Nanobody replacements against a Eubacteriales carrier domain-containing protein

The target is a carrier domain-containing protein from Eubacteriales, possibly one domain of it: MTVSNKSIEDKLDRVFTEKFGCSADKVEMMREHRFLSSEIGFSAANLLELFIEVEKEFGIIFSKDEILSTQFDDYTELVEGINKKLGGE

The starting nanobody, numbered sequentially along its chain: QVKLEESGGGLVQAGRSLRLSCAASEHTSSALFLGWFRQAPGKERESVAVIDTDTGSTSYADSVKGRFTISRDNAKKTLYLQMNSLKPEDTAVYYCAALRRDGSLTISWGQGTQVTVSS

Structure prediction before any mutation:
Amino acid sequence: MTVSNKSIEDKLDRVFTEKFGCSADKVEMMREHRFLSSEIGFSAANLLELFIEVEKEFGIIFSKDEILSTQFDDYTELVEGINKKLGGE
Amino acid sequence: QVKLEESGGGLVQAGRSLRLSCAASEHTSSALFLGWFRQAPGKERESVAVIDTDTGSTSYADSVKGRFTISRDNAKKTLYLQMNSLKPEDTAVYYCAALRRDGSLTISWGQGTQVTVSS
């Protein structure tokens, strides 16, 4: 069974809009800017809450190293990480 | 389930100090992170200070660096925030938080303690 990145992006965008109150424009900006950047403006608390909501939404588990790294402060890397954990391409 | 209770807030003059305490119902040494956050009226909750429970590494918001110190006492299950040289812009409700993994990732928040800094 494979899960497309588009399907993951759609669900993730909804997490941002519904759980974090982000506008559609801000979610689009996330493709080009890291979450913690001044352009997006997530705090460390927001990023921790994001990991929590993503685990719930997709039924996946992040390791402590993944939570502590800067890898998933990036929209594209996060989508790819979710896909990898779901066993898709 | 961990329960967190903040204390030590109050009304204080600018330039003075306060020490916040956060009592936990369970040992917090199993948490991934412990931290203090704050929320001023009309603003989002922001990180103030965080401690990595494994390494003891600390991280602070730029606005509080050199003035605030996070620490913990694992035997007492207590997290502290020493706040020196307080400014009116430090006025907020202060929350302690624990990020834990008990199967799933969860964050526990205290109910908050008000800190008001008068000029």

All structures and outcomes here are computed rather than measured, with changes in binding reflecting how a structure prediction model rates each variant's interface.

Step 1. What does L105I, in the binder's CDR3, do to the starting design? Prediction: The variant ranks lower. The model cannot place either version on the target with confidence, so contacts do not explain the difference. The starting design remains the reference.

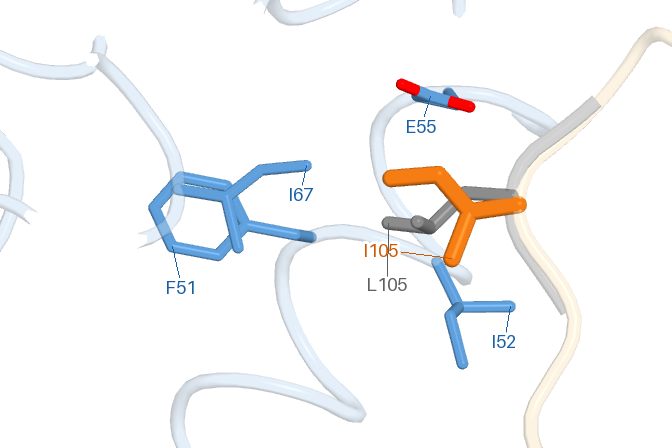
L105I near target F51, I52, E55 and I67, with the old side chain gray, the new one orange and target residues blue. Throughout, dashed lines are the polar contacts of just the one model drawn; some don't hold up in repeat predictions, and the text doesn't count them.

Step 2. How does L32P in CDR1 fare? Prediction: It is less likely to bind, by the model, and is dropped. Proline restricts the backbone and removes an amide hydrogen, but with neither version reliably placed, the cause stays open.

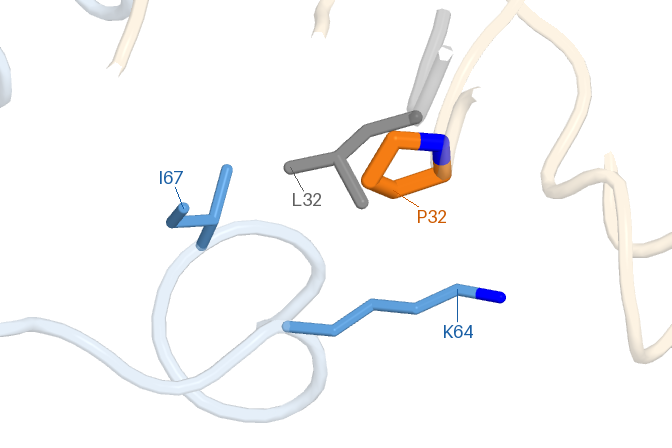
L32P near target K64 and I67.

Step 3. What follows from I107L in CDR3? Prediction: This design ranks higher and becomes the reference. A credible binding arrangement emerges, with binder L107 resting against target L48. Leucine branches farther from the backbone than isoleucine, which may suit this nonpolar spot on a target helix.

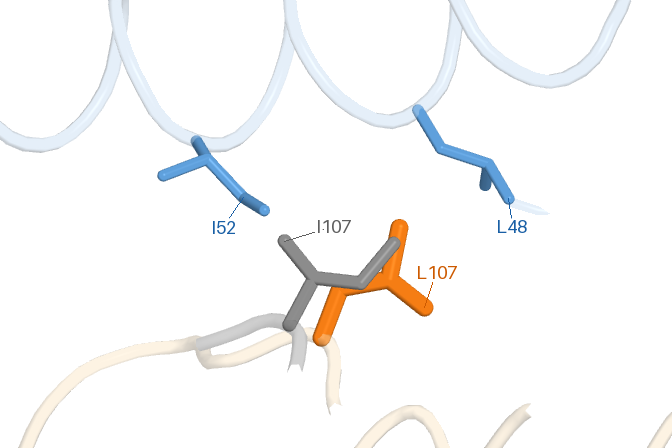
I107L near target L48 and I52.

Step 4. What happens with L107Y at the same position? Prediction: The replacement is predicted to be strongly deleterious. L107 meets target L48, whereas the tyrosine variant has no dependable placement. With isoleucine also behind leucine, the site seems sensitive to shape as well as hydrophobicity. L107 stays.

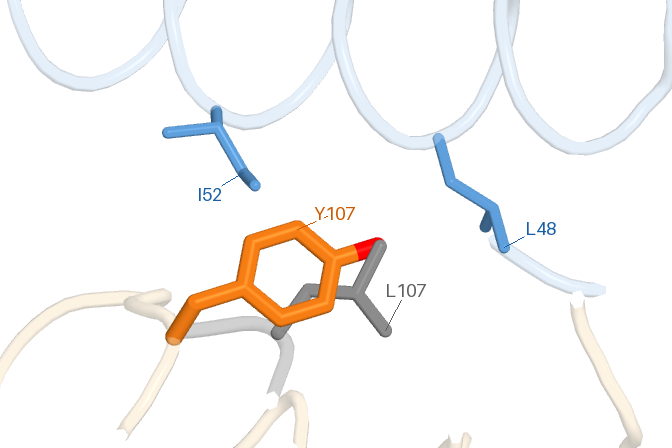
L107Y near target L48 and I52.

Step 5. How does R101L in CDR3 compare with the reference? Prediction: It ranks far lower. Binder R101 forms a salt bridge with target E55, lies against I61 and hydrogen-bonds to the backbone of F62. Leucine can make neither polar interaction, which plausibly explains why the modelled complex becomes uncertain.

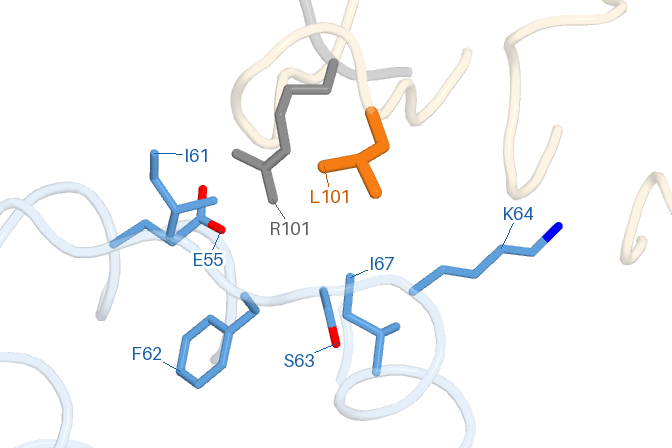
R101L near target E55, I61 and F62.

Step 6. What comes of combining D52K and D54R in CDR2 with G103I and L105D in CDR3? Prediction: The variant is much less likely to bind, by the model. In the reference, binder D52 and D54 both form salt bridges with target K64, L105 nestles against F51, I52, E55 and I67, and G103 has no consistent partner. The variant cannot be reliably placed. Positive charges beside K64 and a negative one in a largely nonpolar patch could each hurt, but their effects are not separated.

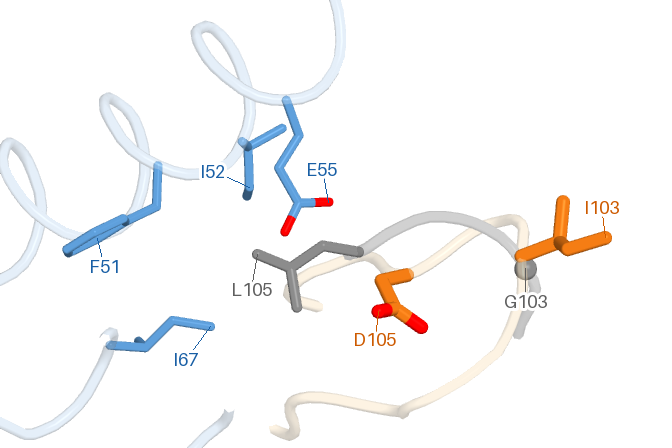
L105D and G103I overlaid on the reference pose, near target F51, I52, E55 and I67.

Step 7. What about L32Y in CDR1 with L99F, R101L and T106N in CDR3? Prediction: The set ranks far lower. Before the change, binder L32 touches target K64, L99 touches I67, T106 grazes I52 and R101 bridges to E55. Afterward the arrangement is uncertain. R101L causes a large drop alone, so little can be concluded about the other three.

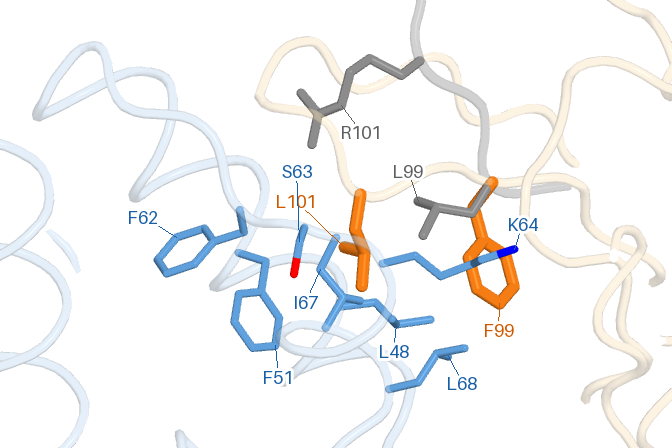
R101L and L99F overlaid on the reference pose, near target F51, F62, I67 and L68.

Step 8. What is the effect of L105K in CDR3? Prediction: It is predicted to be strongly deleterious, and the model no longer settles on a complex. Lysine might in principle pair with target E55, but L105's other neighbours, F51, I52 and I67, are nonpolar. Burying a charge among them is probably costly.

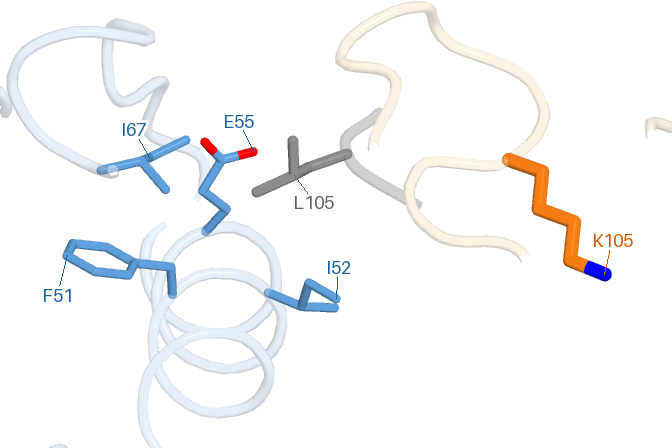
L105K overlaid on the reference pose, near target F51, I52, E55 and I67.

Step 9. How do L32V, D54V, L105F and L107I, spread over all three CDRs, fare together? Prediction: They rank far below the reference. The original residues contact target K64 (from L32 and D54), the patch around F51 (from L105) and L48 (from L107), while the variant has no trustworthy placement. It reverses step 3 and removes a salt bridge, so the phenylalanine cannot be judged separately.

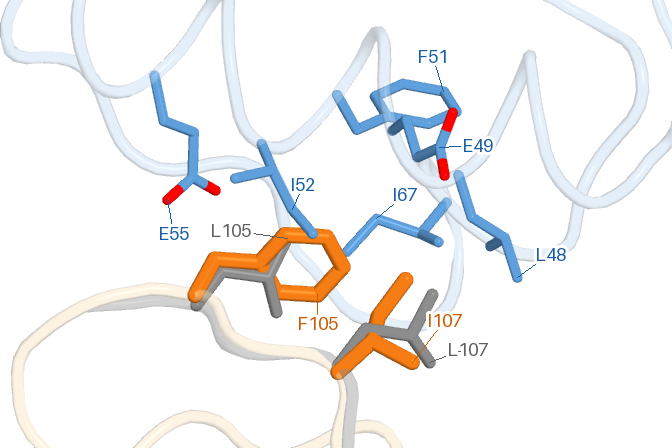
L105F and L107I overlaid on the reference pose, near target L48, F51, I52 and I67.

Step 10. What does R101K in CDR3 do? Prediction: Binding becomes much less likely, by the model, and the arrangement turns uncertain. Lysine keeps the positive charge but is shorter and lacks arginine's flat guanidinium group. That group's reach and multiple hydrogen-bond donors may let R101 engage target E55 and the F62 backbone at once.

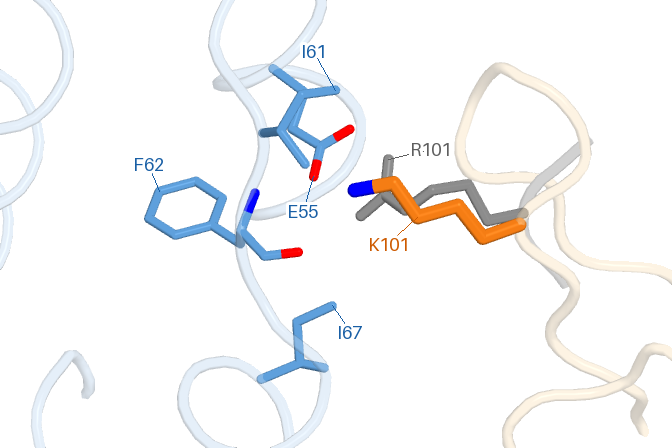
R101K overlaid on the reference pose, near target E55, I61 and F62.

Step 11. What results from L32Y in CDR1 plus L99I, R101M and L105V in CDR3? Prediction: The combination ranks far lower. The reference residues touch target K64, I67 and the surface around E55, and no dependable contacts can be assigned to their replacements. Methionine cannot form a salt bridge and valine fills less space than leucine, though neither effect is isolated.

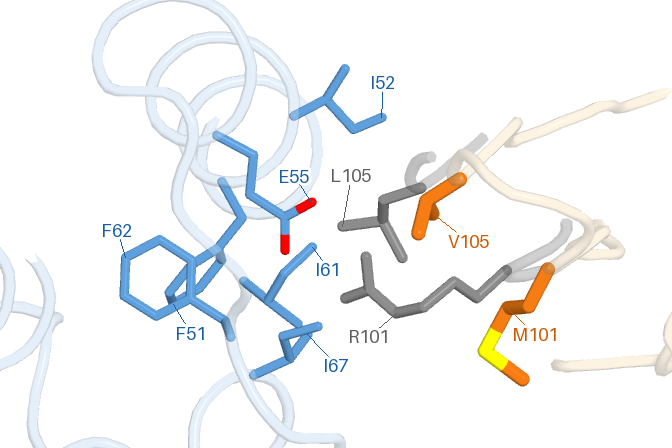
L105V and R101M overlaid on the reference pose, near target F51, I52, E55 and F62.

Step 12. And L32Y and F33Y in CDR1 with R101V and L105I in CDR3? Prediction: This set is predicted to be strongly deleterious, with no reliable placement. Binder F33 lies against target L48 and L68 in the reference, where an added hydroxyl might be unwelcome. However, losing R101's polar contacts could be enough to account for the drop.

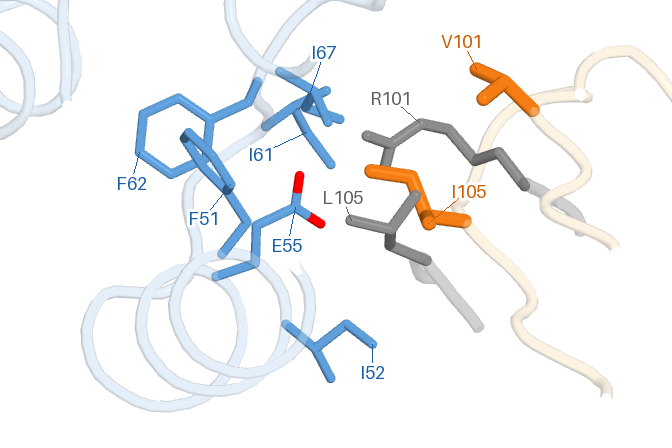
L105I and R101V overlaid on the reference pose, near target F51, I52, E55 and F62.

Step 13. How does L105E in CDR3 compare? Prediction: It ranks far lower, and the complex is again uncertain. Glutamate would bring a charge to leucine's place among target F51, I52 and I67, next to the like-charged E55. Together with step 8, this suggests the site disfavors either sign of charge.

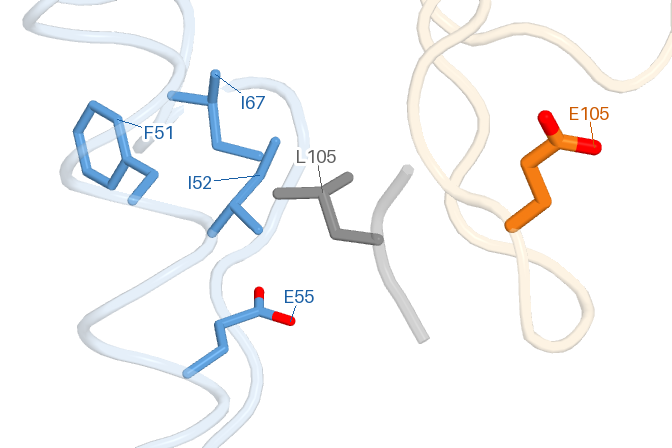
L105E overlaid on the reference pose, near target F51, I52, E55 and I67.

Step 14. What happens with D52Y in CDR2? Prediction: The variant is less likely to bind, by the model. Binder D52 sits against target K64 and forms a salt bridge with it. Y52 touches L68 instead, while binder D54 gains packing against K64. These new contacts apparently do not repay the lost charge pair, and D52 is kept.

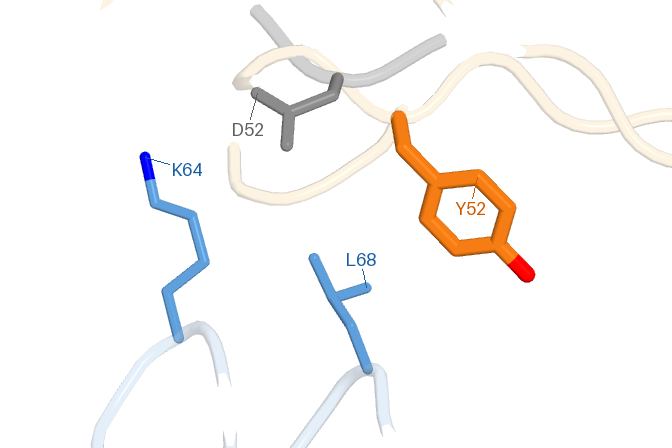
D52Y near target K64 and L68.

Step 15. What does D54G in CDR2 change? Prediction: The design ranks lower. The salt bridge from binder D54 to target K64 gives way to a glancing contact from glycine. Both aspartates therefore seem to contribute, and the step 3 design remains the reference.

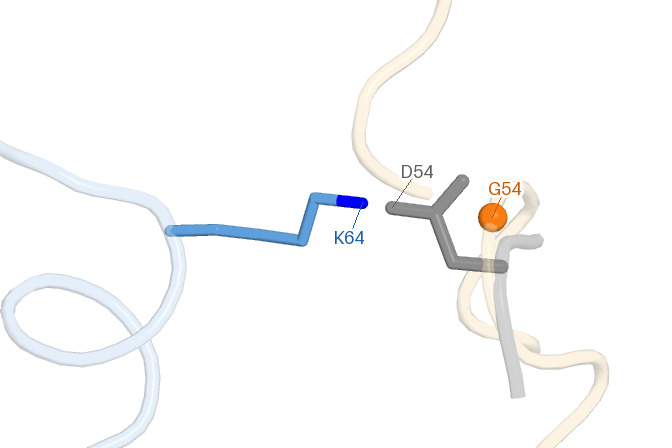
D54G near target K64.

Step 16. What is the effect of L32W in CDR1? Prediction: It is predicted to be beneficial, and the variant becomes the reference. L32 touches only target K64, whereas W32 spreads across S63, K64 and I67 and adds a backbone hydrogen bond to K64. The broad indole ring probably covers this surface better, even though binder L105 loses its contact with F51.

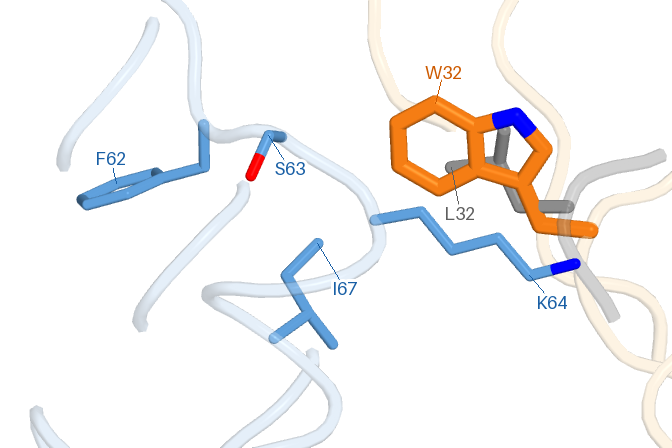
L32W near target S63, K64 and I67.

Step 17. How do F33L in CDR1, G56D in CDR2, and R100I and T106S in CDR3 fare together? Prediction: The set ranks higher, and all four are carried forward. Binder F33, which by now touches target K64 and L68, becomes a leucine touching only L68, and L105 regains F51. Positions 56 and 100 have no consistent partner before or after, and 106 still just brushes I52. The contacts do not clearly explain the gain, and no single replacement can take credit.

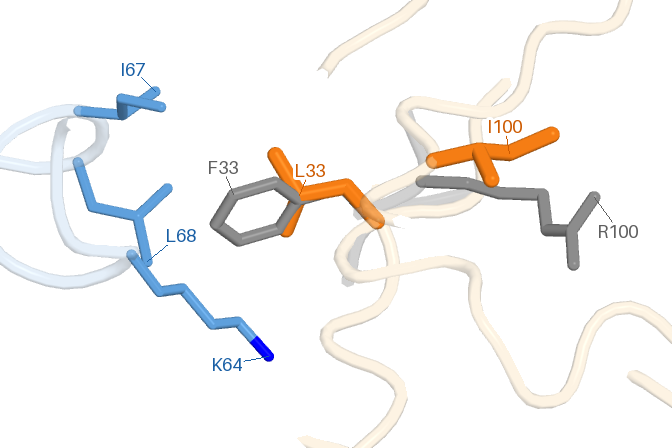
F33L and R100I near target K64, I67 and L68.

Step 18. What does T55S in CDR2 do? Prediction: It is predicted to be about neutral, so the reference stands. Neither threonine nor serine at this binder position keeps a contact with the target, which fits the small effect of removing a methyl group.

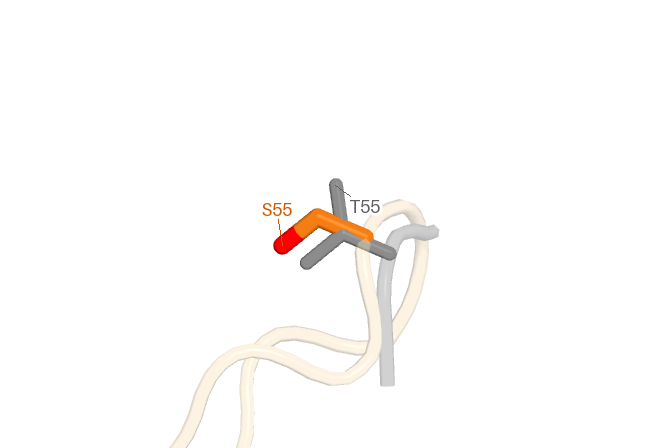
T55S, with no target residue close enough to be drawn.

The best design is that of step 17, carrying L32W, F33L, G56D, R100I, T106S and I107L. It ranks far higher than the start, although its predicted interface is only moderately confident.

Its sequence is: QVKLEESGGGLVQAGRSLRLSCAASEHTSSAWLLGWFRQAPGKERESVAVIDTDTDSTSYADSVKGRFTISRDNAKKTLYLQMNSLKPEDTAVYYCAALIRDGSLSLSWGQGTQVTVSS

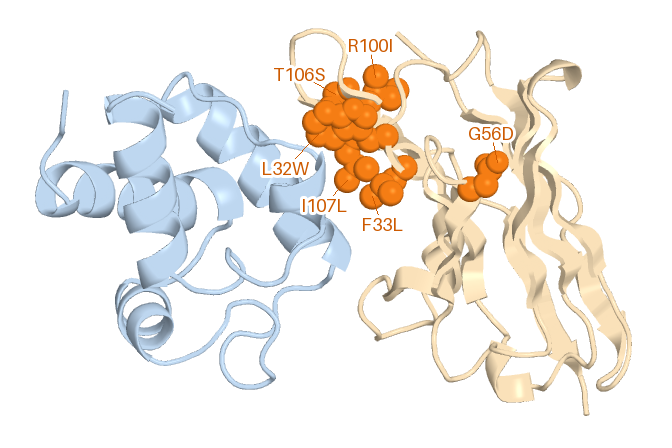
The whole final complex, with the target pale blue, the binder pale orange and side chains that differ from the start as orange spheres.

Against this target, the predictions favor nonpolar cover for the helical surface, flanked by specific charge pairs. Leucine is the preferred residue tried at binder position 105, against target F51, I52, E55 and I67, and at 107, against L48. Tryptophan at 32 covers target S63, K64 and I67. Binder L33 meets L68 and framework residues F37 and W109 meet A45, though none of these three is tested alone. For the polar contacts, the predictions favor arginine at binder 101, reaching target E55 and the F62 backbone, and aspartates at 52 and 54, paired with K64. They disfavor a charge at 105, isoleucine or tyrosine at 107, proline at 32, giving up either aspartate, and replacing R101, even with lysine.